The target is the AraC effector-binding domain-containing protein from Macrococcus, and the binder is a nanobody.

Target sequence: MRGGRIVNYHEVSVEAITLVGECVHYETASEARRSIQSYWQDFKARGKAEALESYRNQQIDGFVGVLIPKPNDRLDYMIAVSSDQDPVEFETRKLPAGRYLIFEAEGPLPFKLREVMDAIHHDFLPKSSYNLREAPIMEHYPSGDTQSADYLSEIWIPVE

Starting nanobody: QVQLQESGGGLVAAGGSLRLSCAASGNIRRLAVIGWYRQAPGKERELVASIVRAGITNYADSVKGRFTISRDNAKNTVYLAMASLKPEDTAVYYCAAIGTKKNVEDVDNPNAYDYWGQGTQVTVSS

Computed backbone of the complex, before any changes:
């Protein structure tokens, strides 16, 4: 069997980010993987996506999903936008300036994003010389048809 | 295939301002990176500013605080607003872009860019 899959990425230095959004807590990463798509659907159905977008600044275009590891295989997940505001109806999280590898995932959600995420962790990172920073992994979701074969989402891996 | 066309260059006095425009023939939301490079006579091309698909911007140290890159997706246009211009900013300015499905280890490396405009001259008089 041949080695790992090919993933496309580019390296970017990013200024400090203030994120505004809603956070949910999962007991395991496995539960999160099963539940995140339904959470997005519920988030949109509650009108939260429109409310959140009204606070977005110009630093990051669109929405991000923020994967925050916790002890004992727990995971917090945050649907967020970059913002200069601190609205009472949402939580605020500040991320320091740093470098990211931005991997492209072309294809329908959630399958293609999951496939690229798995390839990053299973195939790319073990073979790379990059050192991970202690910062959350971010998923970038531009507007568009998420079921399209040419939908472009991104995974942001924090590196030193 | 994407074509890039710069406009807005010219002659300006030191301390002045200019805004460059880069019109793209295709959907700029499909481009991984769009940036401005400049080349002064006898010098290598250098990155001035870039904007990635997600909207994150990056600037050369020599222009931070004076130049602003921005994007209008509806008009398929990227802008470079230049303020407090210095004679050292005199150069040909190029719009450049990186397409999708490409591994790029360094977006500051001009060899990573797939598409280039023809360039527009900016001359800053002392």
């Amino acid at each position: 069997m041949r080695g790992g899959r090919i993933v496309n990425y580019h390296e970017v230095s990013v200024e400090a980010i203030t994120l505004v959004g809603e956070c949910v807590h999962y007991e395991t990463a496995s539960e999160a993987r099963r539940s995140i798509q339904s959470y997005w659907q519920d988030f949109k159905a509650r009108g939260k996506a429109e409310a959140l977008e009204s606070y977005r600044n110009q630093q990051i275009d669109g929405f991000v999903g923020v994967l925050i590891p916790k002890p004992n295989d727990r995971l917090d997940y945050m649907i967020a936008v970059s913002s200069d505001q601190d609205p009472v109806e949402f939580e605020t999280r500040k991320l320091p300036a740093g470098r990211y590898l931005i991997f492209e995932a072309e294809g329908p959600l959630p399958f293609k994003l999951r496939e690229v995420m798995d390839a990053i962790h299973h195939d790319f990172l073990p073979k790379s010389s990059y050192n991970l920073r202690e910062a959350p992994i971010m998923e970038h979701y531009p507007s568009g048809d998420t079921q399209s074969a040419d939908y472009l989402s991104e995974i942001w891996i924090p590196v030193e | 295939q994407v074509q890039l066309q710069e406009s807005g260059g010219g002659l300006v006095a030191a301390g002045g301002s200019l805004r460059l425009s880069c019109a793209a023939s295709g959907n700029i939301r499909r481009l991984a990176v769009i940036g401005w490079y400049r080349q002064a006579p006898g010098k290598e091309r250098e990155l001035v500013a870039s904007i990635v698909r997600a909207g994150i911007t990056n600037y050369a140290d020599s222009v931070k605080g004076r130049f602003t890159i921005s994007r209008d997706n509806a008009k398929n246009t990227v802008y470079l607003a230049m303020a407090s211009l210095k004679p050292e900013d005199t150069a040909v300015y190029y719009c450049a872009a990186i397409g999708t499905k490409k591994n790029v280890e360094d977006v500051d490396n001009p060899n990573a860019y797939d598409y280039w405009g023809q360039g527009t001259q900016v001359t800053v008089s002392s």

Every structure and every binding effect described here is a model's prediction, not the result of an experiment.

What happens when Arg29, in the binder's CDR1, becomes asparagine? The replacement R29N is predicted to diminish binding, so the template, meaning the best design so far, stays as it is. The contacts don't explain why. Arg29 has no steady contact with the target to lose, and the model finds no arrangement of the variant that it trusts.

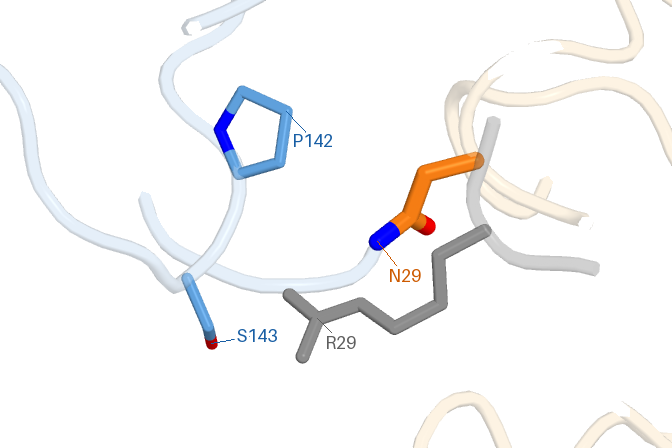
The replacement R29N in close-up, with the old side chain in gray, the new one in orange and the target's Pro142 and Ser143 in blue. Only one of the repeated predictions is pictured each time, with dashes for its possible hydrogen bonds; some don't hold up in repeat predictions, and the text doesn't count them.

Next door in CDR1 sits Arg30. Can a serine stand in for it? R30S is predicted to diminish binding, and the template is kept. In the template, Arg30 forms a salt bridge with the target's Glu106, reaches the backbone of Asp150 with a side-chain hydrogen bond, and rests against Leu152. No reliable pose emerges for the serine version. A likely reason is charge: serine is neutral and cannot form a salt bridge with Glu106.

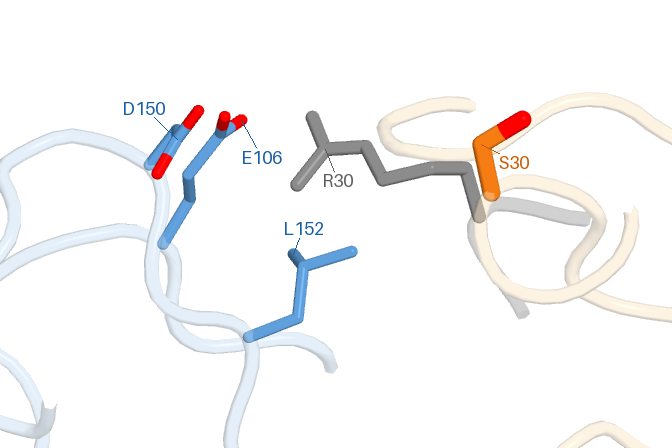
The replacement R30S, laid onto the earlier design's pose, near the target's Glu106, Asp150 and Leu152.

How does the interface respond to two changes of greasy side chain, I56V in CDR2 and V104L in CDR3? Together they are predicted to leave binding about the same, and neither is carried forward. Ile56 lies against the target's Val14, Gln59, Ile60 and Trp156 and pairs backbone to backbone with Gln59. Val56 keeps that pairing and most of the packing, exchanging Gln59's side chain for Ile17. Leu104 changes more: Val104's backbone pairing with Tyr9 and its packing on His10 give way to contact with Met1. Small gains and losses nearby may roughly cancel out.

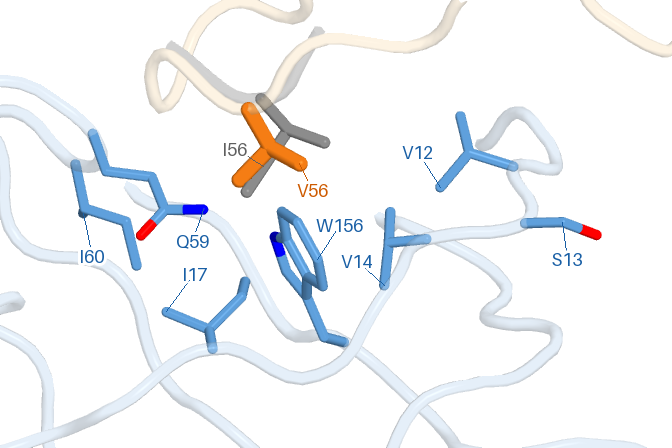
The replacement I56V beside the target's Val12, Ser13, Val14, Ile17, Gln59, Ile60 and Trp156.

What if position 104 has no side chain at all? V104G is predicted to boost binding, and it becomes part of the template. Gly104 gives up the packing on the target's His10 but keeps the backbone pairing with Tyr9. Elsewhere in CDR3, the binder's Asp106 gains a salt bridge with the target's Arg99. One plausible reading is that the smaller residue lets this loop settle more favorably against the target.

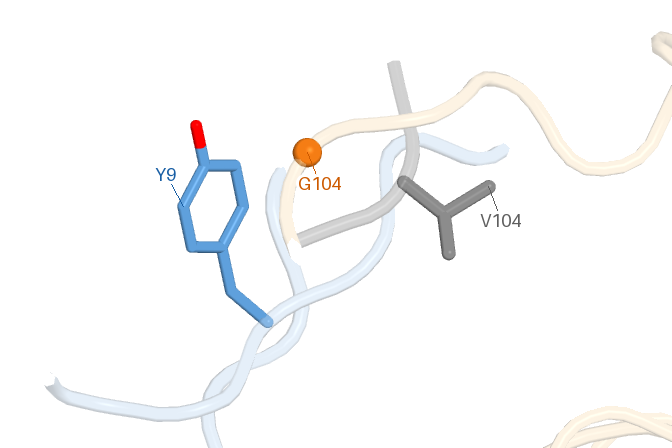
The replacement V104G at the target's Tyr9, with the old binder laid onto the new pose.

Is a positive charge at position 30 enough, whichever residue carries it? This step tests R30K together with I98M in CDR3. The pair is predicted to diminish binding sharply, and the template stays put. Arg30 still has its salt bridge with Glu106, its hydrogen bond to the backbone of Asp150 and its packing on Leu152, while Ile98 only grazes His10. The variant yields no dependable pose. Lysine keeps the charge but has fewer hydrogen-bonding groups than arginine, which may matter here, though I98M could share the blame.

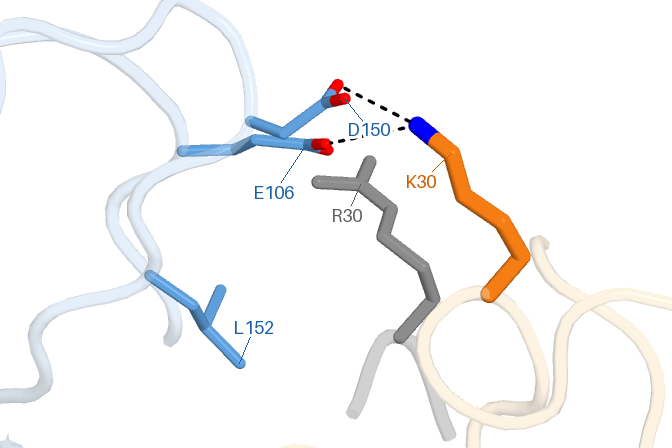
The replacement R30K near the target's Glu106, Asp150 and Leu152.

What do K101Y and N103S do to the middle of CDR3? Together they are predicted to boost binding, and both join the template. Lys101 has only a glancing contact with the target's Asn8, whereas Tyr101 packs against Tyr9, His10, Ile102 and Glu104. Ser103 trades Asn103's packing on Tyr9 and hydrogen bond to its backbone for a hydrogen bond to His10. Nearby, Lys102 now packs on Asn8, Glu105 makes a backbone hydrogen bond to His10, and Asp106 packs on Glu11, while Arg53 loses its packing on Glu104. The broad aromatic ring of tyrosine probably helps by covering more of the target, but the two changes are not tested apart.

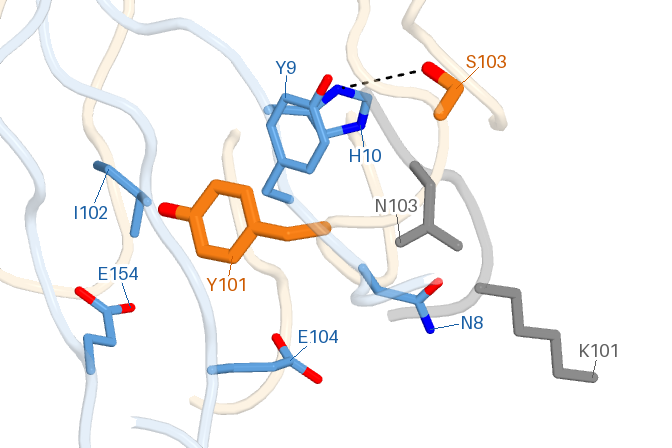
The replacements K101Y and N103S around the target's Asn8, Tyr9, His10, Ile102, Glu104 and Glu154, with the old binder laid onto the new pose.

With that loop in place, does position 104 accept a valine? G104V alone is predicted to diminish binding sharply, so Gly104 remains in the template. The glycine's contact is its backbone pairing with the target's Tyr9, and the valine version gives no pose worth reading. Added bulk at this point is a reasonable suspect, in keeping with the gain seen when the side chain was removed.

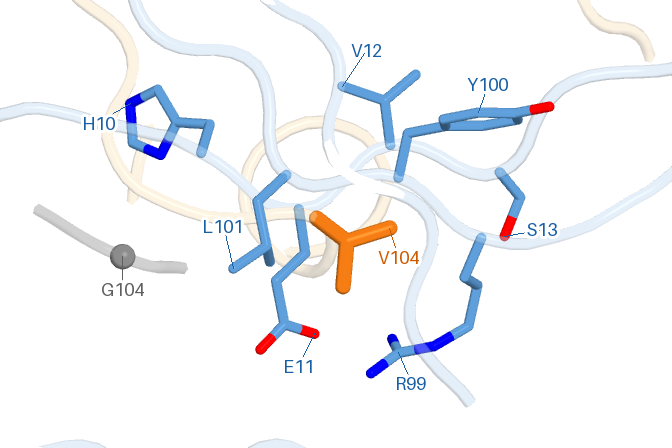
The replacement G104V, laid onto the earlier design's pose, near the target's His10, Glu11, Val12, Ser13, Arg99, Tyr100 and Leu101.

And if G104V comes with N58K in CDR2? The pair is also predicted to diminish binding sharply, and neither change is kept. Asn58 uses its side chain to hydrogen-bond the backbone of the target's Ser13, and Gly104 pairs with Tyr9; the model offers no trustworthy pose in which to follow either contact. Since G104V does comparable harm alone, the bulk at 104 may account for much of this, and the effect of Lys58 stays hidden.

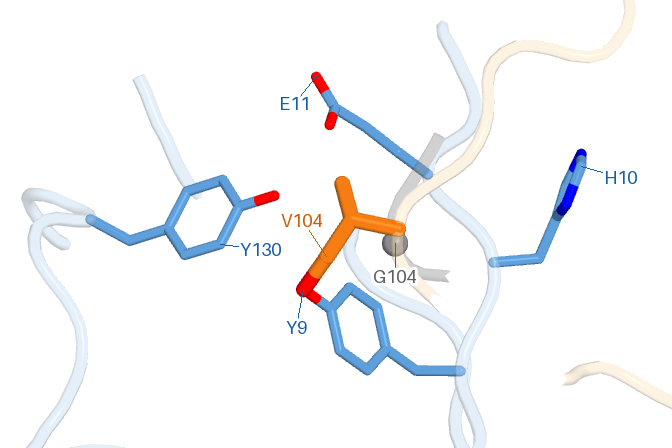
The replacement G104V, from the variant that also carries N58K, near the target's Tyr9, His10, Glu11 and Tyr130.

Can the start of CDR3 use a different pair of side chains, G99S and T100I? This step is predicted to boost binding, and both replacements enter the template. Thr100's hydrogen bond to the target's Glu104 disappears, but Ile100 packs on both Glu104 and Leu152. Ser99 adds a backbone hydrogen bond to His10, where Gly99 had no steady contact. Around them, Ala32 packs on His10, Arg53 hydrogen-bonds the backbone of Leu152, and Tyr101 exchanges its packing on Tyr9 for a hydrogen bond to Glu106. Isoleucine's greasy side chain probably suits Leu152 better than threonine's polar one, though the pair can't be separated.

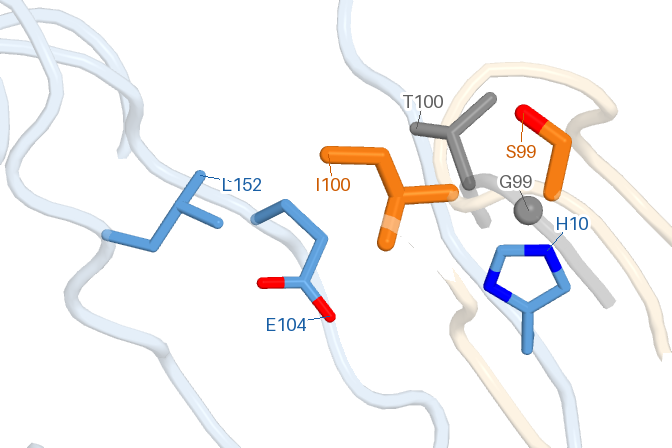
The replacements G99S and T100I beside the target's His10, Glu104 and Leu152.

What do R29N in CDR1 and E105K in CDR3 do as a pair? They are predicted to boost binding, and both go into the template. At position 29, arginine and asparagine alike just brush the target's Leu152. At 105, the backbone pairing with Glu11 survives the change, and Lys105 also packs on His10. The binder's Asp108 gains a hydrogen bond to Ser13. Exchanging a negative charge for a positive one beside Glu11 is a sensible explanation, but E105K is never tried alone, and R29N was unfavorable by itself in the starting design.

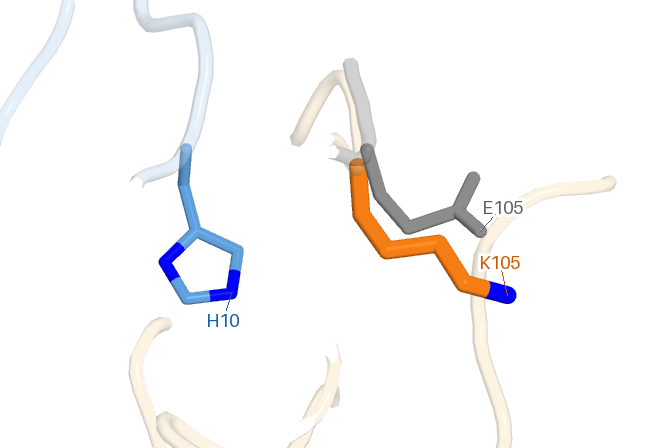
The replacement E105K at the target's His10.

How much change do Ile100 and Asp108 tolerate, given I100F and D108G together? The combination is predicted to diminish binding sharply, and the template is unchanged. Ile100 packs on the target's Glu104 and Leu152, while Asp108 hydrogen-bonds Ser13 and forms a salt bridge with Arg99. No clear pose comes back for the variant. Glycine has no charged side chain with which to hold Arg99, which may explain part of the loss; how much phenylalanine adds is unknown.

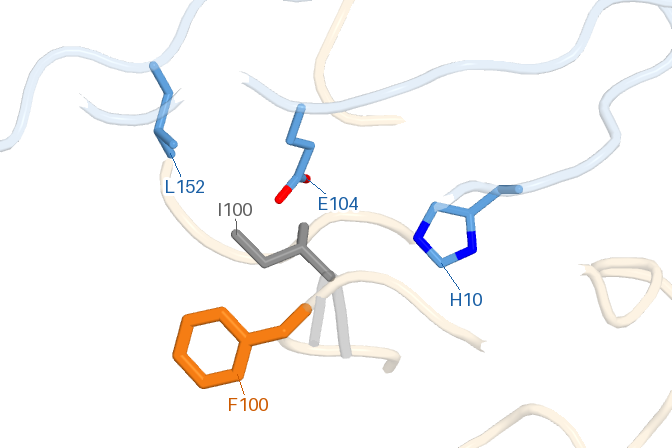
The replacement I100F near the target's His10, Glu104 and Leu152.

What does a smaller trim at the same position do, with I100V alone? Predicted binding stays about level, and the template keeps its isoleucine. Val100 still packs on the target's Glu104 but loses Leu152. The two side chains are both greasy and close in size, which probably explains the small effect.

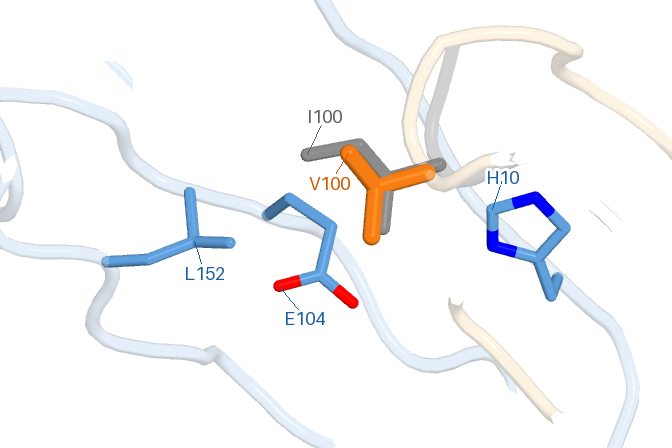
The replacement I100V near the target's His10, Glu104 and Leu152.

Do K105P and D108N suit the far end of CDR3? As a pair they are predicted to diminish binding, and neither is adopted. Pro105 packs on the target's Tyr9 instead of His10 and loses the backbone pairing with Glu11. Asn108 has no steady contact, where Asp108 held both Ser13 and Arg99. Ser103 and Tyr101 pick up hydrogen bonds to Asn8, but Ser99 loses its backbone bond to His10. Asparagine's missing charge likely weakens the hold on Arg99, though proline may contribute as much.

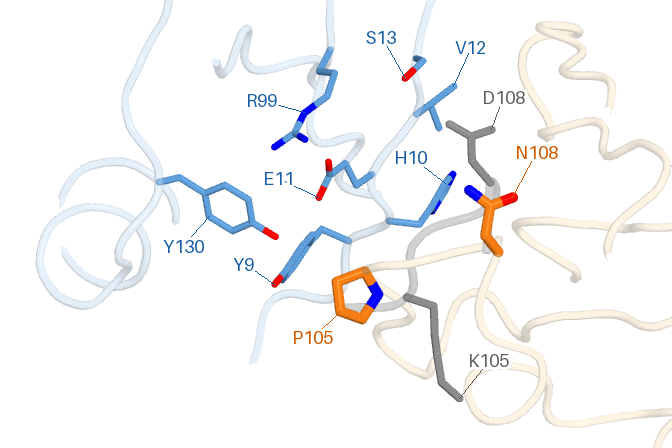
The replacements K105P and D108N near the target's Tyr9, His10, Glu11, Val12, Ser13, Arg99 and Tyr130.

Is there room for larger side chains in CDR2, with A54H and G55N? The pair is predicted to diminish binding, so Ala54 and Gly55 stay. Locally His54 seems to do well: it packs on the target's His140, Glu154 and Trp156 and hydrogen-bonds Glu154. Yet the backbone pairing with Asp61 is gone, Arg30 loses a salt bridge with Asp150, and Arg53 loses its hydrogen bond to the backbone of Leu152. Position 55 only skims Gln58 and Gln59 either way. The added size may disturb neighboring contacts that matter more.

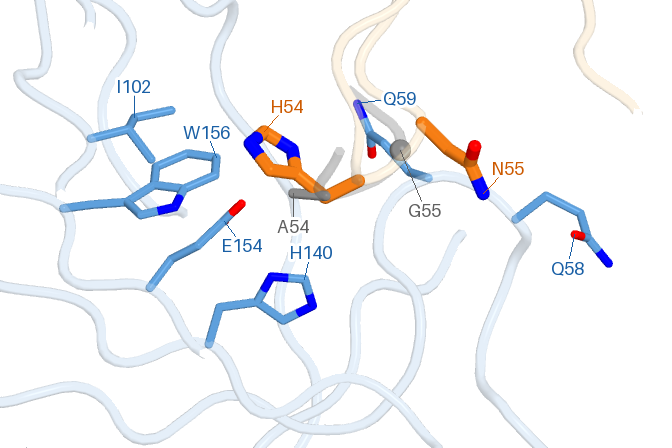
The replacements A54H and G55N near the target's Gln58, Gln59, Ile102, His140, Glu154 and Trp156.

What if CDR3 takes a lysine at 101 and an acid at 105, as Y101K plus K105D? This step is predicted to diminish binding sharply, and the template holds. Lys101 replaces tyrosine's hydrogen bond to the target's Glu106 with a salt bridge. Asp105, however, hardly meets His10 or Glu11 and loses the backbone pairing with Glu11. Arg30 also lets go of Asp150 and Leu152. A negative charge facing Glu11 is a likely handicap, but the two replacements are not separated.

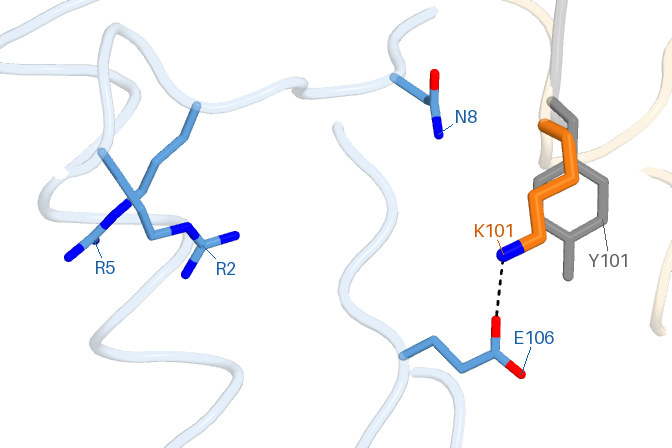
The replacement Y101K near the target's Arg2, Arg5, Asn8 and Glu106.

The best design overall is therefore the template that combines V104G, K101Y, N103S, G99S, T100I, R29N and E105K. It is predicted to bind far better than the starting nanobody.

Final nanobody: QVQLQESGGGLVAAGGSLRLSCAASGNINRLAVIGWYRQAPGKERELVASIVRAGITNYADSVKGRFTISRDNAKNTVYLAMASLKPEDTAVYYCAAISIYKSGKDVDNPNAYDYWGQGTQVTVSS

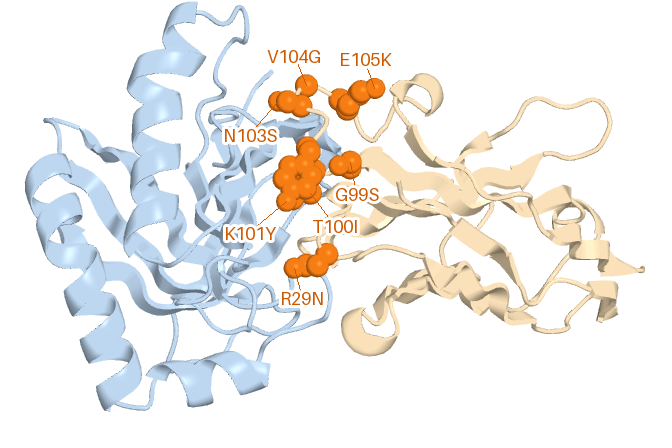
The whole final complex, with the target in pale blue, the binder in pale orange and the side chains that differ from the start as orange spheres.

What does this target want from a binder? The predictions favor arginine at position 30, where it meets the acidic Glu106 and Asp150; serine does worse, and lysine does too, though only alongside I98M. Arg53, never varied, makes similar salt bridges with Glu104 and Glu154.

In CDR3, the clearest lesson is glycine at 104: removing valine's side chain helps, and restoring it alone is sharply unfavorable. Position 100 favors a modest greasy side chain, with isoleucine and valine nearly equal. Tyrosine at 101 and lysine at 105 look favorable, as does aspartate at 108 facing Arg99, but every test of these three comes with a second change. In CDR2, a greasy residue at 56 and small ones at 54 and 55 fit the results, with the same caution.

The predictions advise against bulk at 104 and loss of arginine at 30, and more tentatively against an acid at 105 or a neutral residue at 108. Position 29 remains open: asparagine hurts alone in the starting design, yet belongs to a favorable pair later. A new local contact, like that of His54, is no guarantee of a better design if the contacts around it suffer.